The target is the C-terminal domain of a beta-galactosidase from Dorea.

Target sequence: MVSPQHGHFYAYERTLGNEKLVVACNFTNKEVPCELFEENKGEELITNYKNHVGGILQPYETRVILYK

The binder is a nanobody (VHH) of 125 residues, which starts as: QVQLQESGGGLVQPGGSLRLSCAASGLTSSIASYGWFRQAPGKEREFVAMITTGGTLTDYADSVKGRFTISRDNGKNTVYLQMDSLKPEDTAVYYCAASNRIGFRRPKESSFDSWGQGTQVTVSS

Residues are numbered sequentially along each chain, not by an antibody scheme. The site on the target combines strand residues F9, Y10, A11, Y12, E13 and K20 with loop residues H6, H8, V32, P33, C34, E35, L36 and L57. Every structure and effect described here comes from a computational prediction of the interface, and none is measured.

Each trial alters the binder's variable loops (CDR1, CDR2 or CDR3) and is compared with the reference, the best design so far. The first reference is the starting nanobody, which the model cannot place reliably on the target.

Trial 1 makes A32E in CDR1 and T52D and G54K in CDR2, and the result underperforms in silico. Three small, neutral residues become charged. Charges are costly to bury without partners, but neither design has a dependable pose in which to check for that.

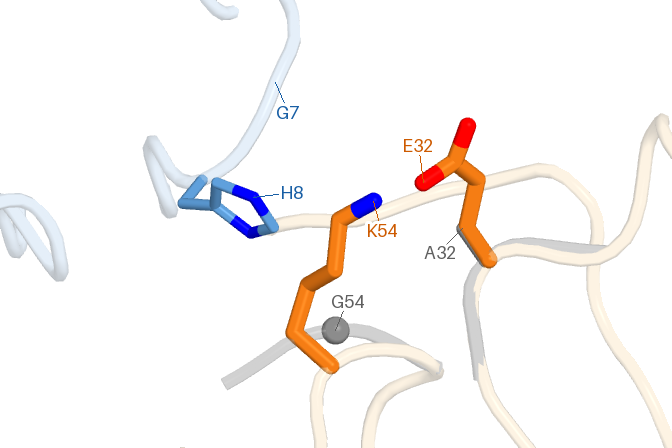
G54K and A32E near target G7 and H8, with the old binder laid onto the new pose, old side chains in gray, new ones in orange and target residues in blue. Throughout, dashed lines are the polar contacts of just the one model drawn; the text follows the consensus of the predictions, so the two can differ.

Trial 2, with S29D and A32G in CDR1 and G103L in CDR3, is predicted to bind more weakly. CDR1 gains a charge and some flexibility, while CDR3 gains a hydrophobic side chain. The placement stays uncertain, and the three effects cannot be separated.

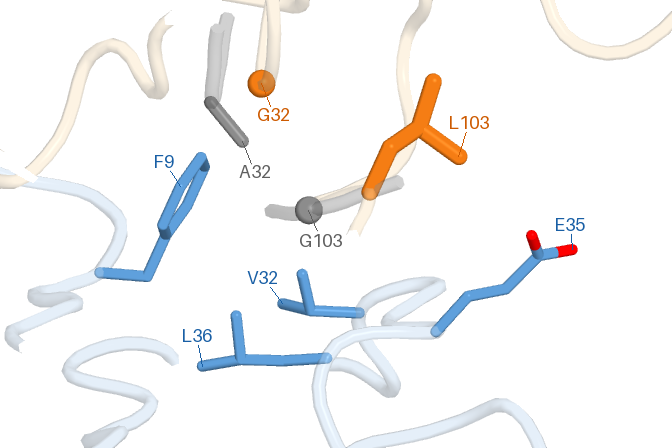
G103L and A32G with target F9, V32, E35 and L36.

In trial 3, T52P in CDR2 joins N100D and I102V in CDR3, giving a poorer predicted binder. Proline restricts the backbone, aspartate adds a negative charge and valine trims a hydrophobic side chain. There are no trustworthy contacts to show which matters.

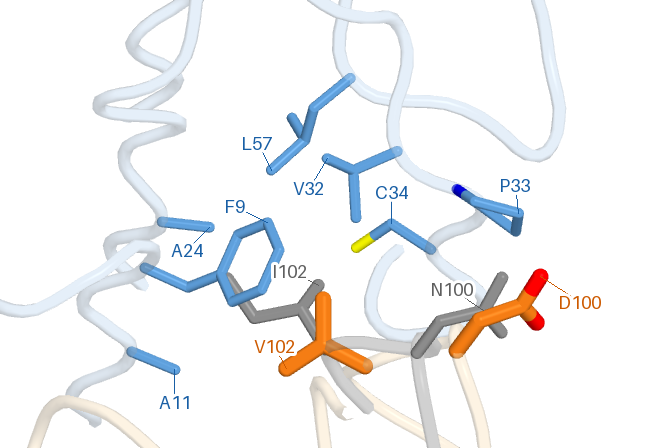
I102V and N100D with target residues including F9, V32, P33 and C34.

Trial 4 changes CDR2 through G54V, G55H and L57F, which together are predicted to impair binding. Glycines allow turns that other residues adopt with difficulty, so replacing two in a row may strain the loop, though this is an inference from general chemistry.

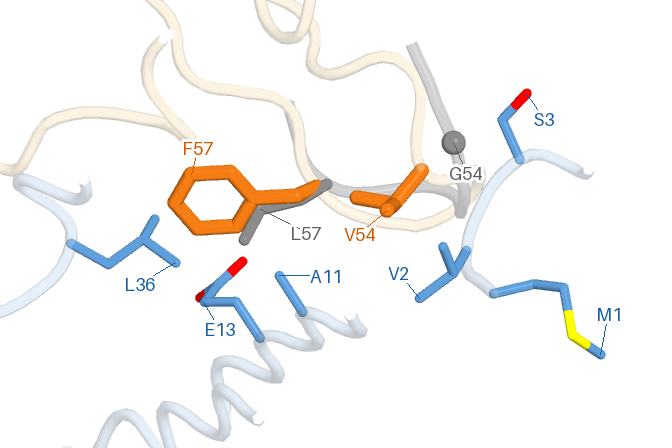
G54V and L57F near target A11, E13 and L36, with the old binder laid onto the new pose.

Trial 5 alters each loop in turn with I31A, L57Y and R105Y, and the design is less likely to bind, by the model. CDR1 loses hydrophobic bulk and the other loops gain aromatic rings. Tyrosine is common in antibody interfaces, yet no clear binding mode emerges here.

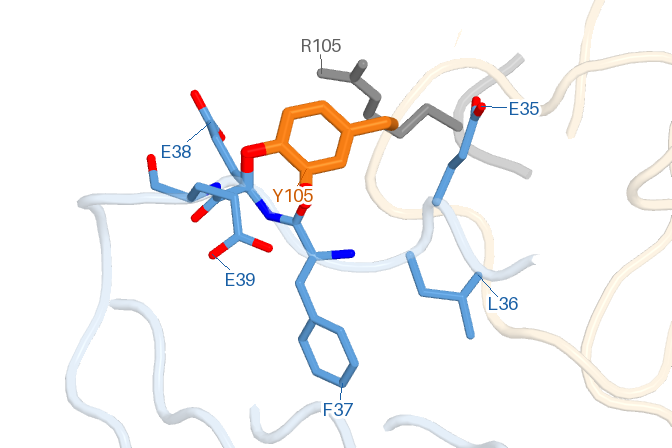
R105Y beside the target stretch from E35 to E39.

Trial 6, G103A alone, underperforms in silico. The added methyl group narrows the shapes open to CDR3 while offering little new surface, and the binder's position remains unresolved.

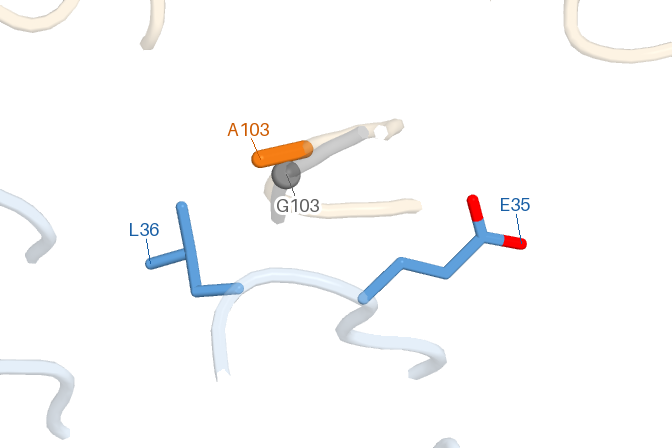
G103A with target E35 and L36.

The single change in trial 7, R101W in CDR3, is predicted to impair binding. A flexible, positive side chain gives way to a large, rigid ring system. Either the lost charge or the new bulk could be responsible.

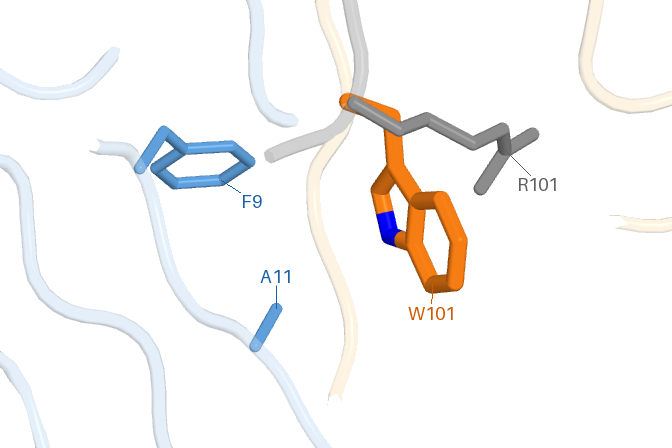
R101W near target F9 and A11, with the old binder superposed on the new pose.

Trial 8 combines T52A and G54N in CDR2 with R101D in CDR3 and yields a poorer predicted binder. The arginine at binder position 101 is again removed, this time with a charge reversal that may suit an acidic target badly. Without a settled pose, that remains conjecture.

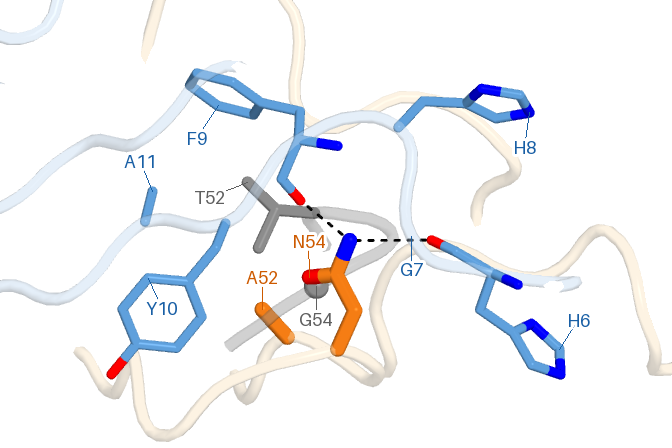
G54N and T52A beside target H6 through A11.

With G103N, the design in trial 9 is predicted to bind more weakly. Asparagine tolerates some of glycine's unusual backbone angles and can form hydrogen bonds, but like alanine at this CDR3 position it leaves the complex poorly defined.

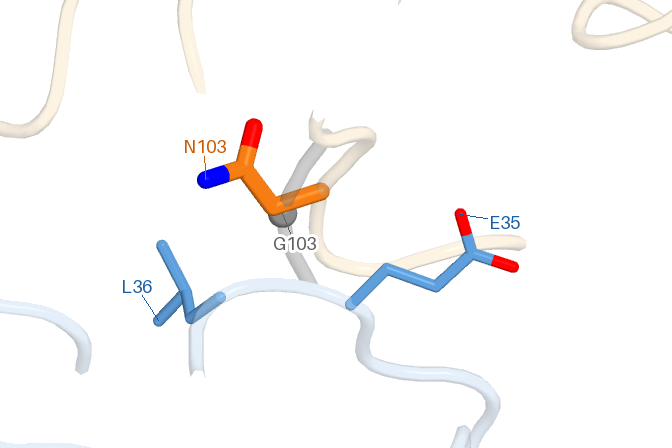
G103N with target E35 and L36.

Trial 10 introduces G54W in CDR2 and underperforms in silico. Lysine, valine and asparagine all came to this position with other changes, whereas here the loss belongs to one substitution. The loop may need glycine's small size or flexibility, although no reliable contacts confirm it.

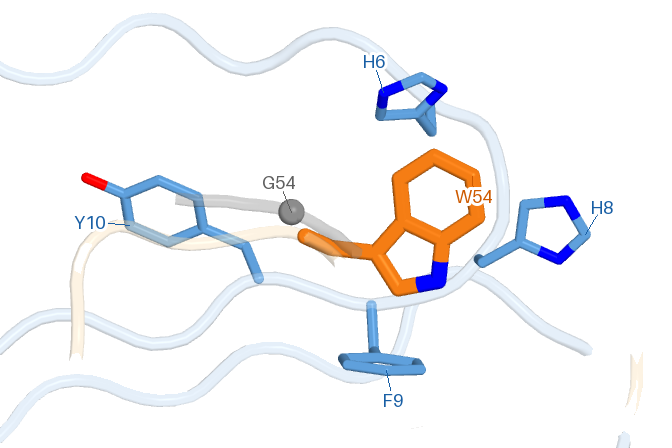
G54W with target H6, H8, F9 and Y10.

Trial 11 makes I31L in CDR1 and T53N and L57E in CDR2, leaving the nanobody less likely to bind, by the model. The sharpest chemical shift is from hydrophobic to acidic at binder position 57, but the pose is too uncertain to assign a cause.

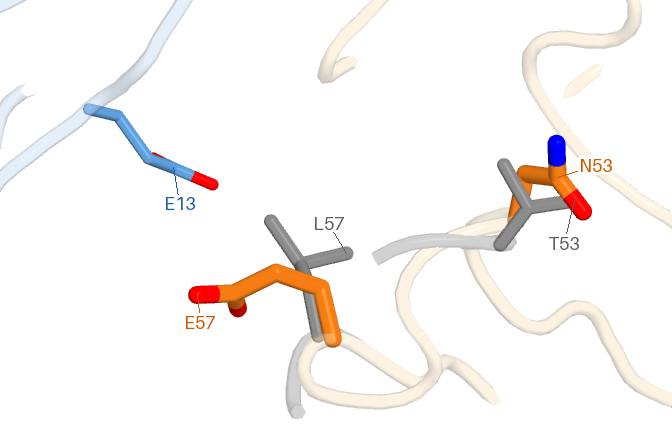
L57E and T53N near target E13, with the old binder laid onto the new pose.

Trial 12 brings T52I and L57I in CDR2 together with G103L in CDR3, and it outperforms the reference in silico by a wide margin. The model now places the binder with confidence. Binder I52 rests against target F9 and A11, binder I57 against target A11, Y12 and L36, and binder L103 against target E35.

Isoleucine's branched hydrocarbon plausibly suits this largely nonpolar patch, and leucine can lie along the carbon portion of a glutamate. No single change can take the credit, however, and G103L also appears in the unsuccessful trial 2. All three are carried forward in the new reference.

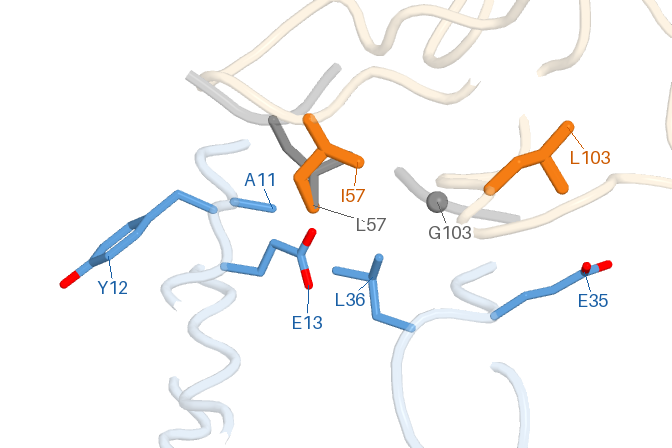
L57I and G103L with target A11, Y12, E13, E35 and L36.

Trial 13 applies A32F in CDR1, G55S in CDR2 and S111A in CDR3, and is predicted to bind far more weakly. In the reference, binder A32 sits against target F9, binder G55 grazes target Y10 and A11, and binder S111 just reaches target E35. After the changes, the model no longer finds a reliable placement. A phenyl ring may not fit where alanine's methyl meets F9, or serine may disturb the CDR2 turn.

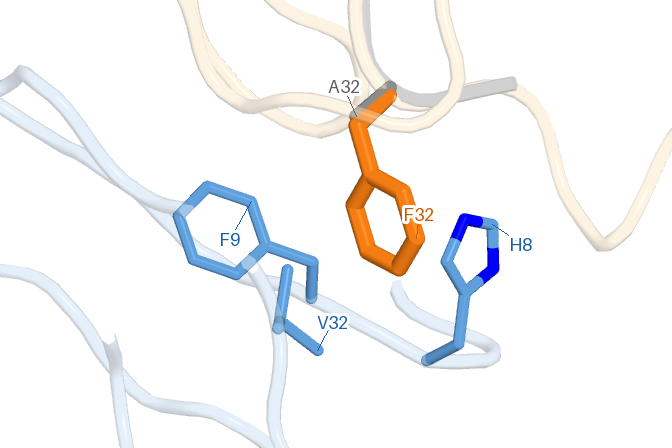
A32F with target H8, F9 and V32.

Trial 14 makes only T53I in CDR2 and gives a much poorer predicted binder. Threonine and isoleucine both merely brush target F9, so the local contact does not explain the loss. Elsewhere, binder I52 leaves target F9 for L36, binder L103 loses target E35, and binder F104 loses target E13. In exchange, binder I57 reaches E13 and F104 gains a backbone hydrogen bond to E35. The change appears to shift the wider interface into a less favorable arrangement, so even a peripheral residue can matter.

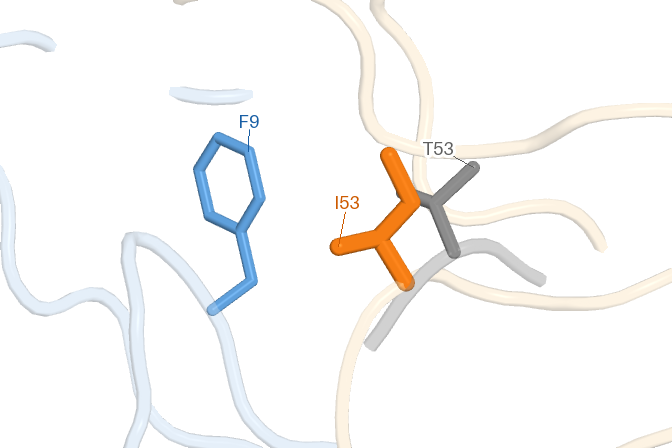
T53I with target F9.

In trial 15, I31Q and A32L in CDR1 and I102V in CDR3 are predicted to impair binding severely. In the reference, binder I31 only skims target H8, while A32 meets target F9. Binder I102 nestles among target F9, V32, C34 and L36, and its backbone hydrogen bonds to the backbone of target P33 and E35. The variant has no dependable pose. Valine may underfill that hydrophobic cluster, or leucine may crowd F9, as suspected for phenylalanine in trial 13.

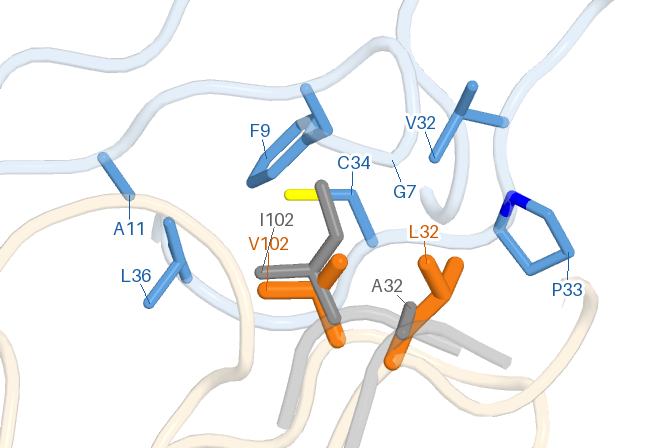
I102V and A32L with target residues including F9, V32, C34 and L36.

Trial 16, R105H in CDR3, is predicted to bind more tightly. The arginine forms a salt bridge with target E13, whereas the histidine hydrogen bonds to that glutamate and also lies against it. Binder I57 gains contact with E13 as well. A salt bridge is not automatically the best use of a target charge: a compact ring may fit more closely, and it has less flexibility to lose on binding. R105H joins the reference.

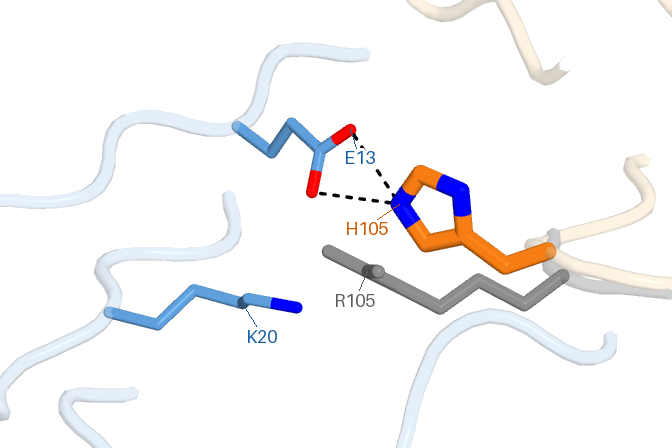
R105H with target E13 and K20.

Trial 17 combines T56P in CDR2 with N100L and F104N in CDR3, producing a better predicted binder. Binder T56 has a main-chain hydrogen bond to target A11, which proline exchanges for contact with target Y10 and Y12. Proline rings often sit well against aromatic residues. Binder position 100 makes only glancing contact with target P33, as either asparagine or leucine.

Binder F104 leans on target E13 and L36, while N104 gives up E13, keeps L36 and hydrogen bonds to the backbone of target E35. The contacts suggest positions 56 and 104 as sources of the gain, but neither is tested alone. All three changes are kept.

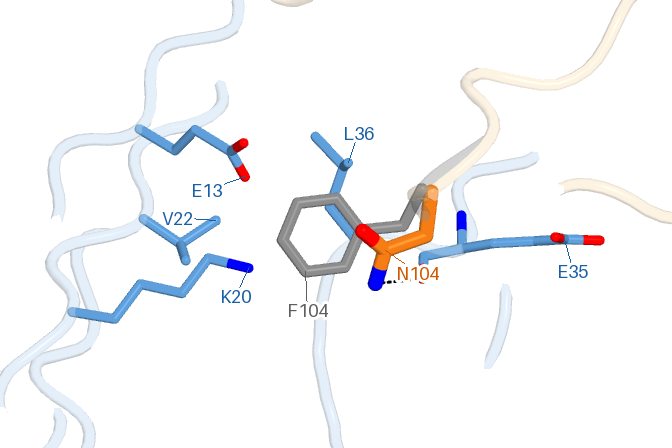
F104N with target E13, K20, V22, E35 and L36.

The best design overall is that of trial 17, carrying T52I, T56P, L57I, N100L, G103L, F104N and R105H. It far outperforms the starting nanobody in silico and has a confidently modelled interface.

Final sequence: QVQLQESGGGLVQPGGSLRLSCAASGLTSSIASYGWFRQAPGKEREFVAMIITGGPITDYADSVKGRFTISRDNGKNTVYLQMDSLKPEDTAVYYCAASLRILNHRPKESSFDSWGQGTQVTVSS

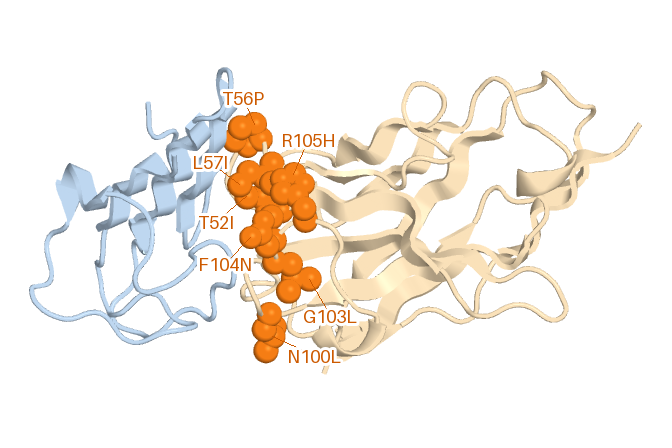
The whole final complex, with the target in pale blue, the binder in pale orange and side chains that differ from the start as orange spheres.

For this target, the predictions favor a hydrophobic CDR2 over the strand from F9 to E13. Binder I52 covers target F9 and A11, binder P56 meets the tyrosines Y10 and Y12, and binder I57 spans target A11 to E13 and L36. Glycine is retained at binder positions 54 and 55, whose backbones hydrogen bond to target A11 and H6 respectively. In CDR1, the small A32 also meets target F9.

In CDR3, the predictions favor aliphatic side chains flanked by polar partners for the target's glutamates. Binder I102 fills the cluster of target F9, V32, C34 and L36 while pairing with the loop's backbone. Target E35 receives a salt bridge from binder R101, nonpolar contact from L103 and a hydrogen bond to its backbone from N104. Opposite target E13, histidine is preferred to arginine at binder position 105.

The predictions argue most directly against T53I and, in the poorly placed starting design, against G54W, R101W, G103A and G103N. They also suggest avoiding bulk at binder position 32 and a shorter side chain at 102, although that evidence comes only from combined changes.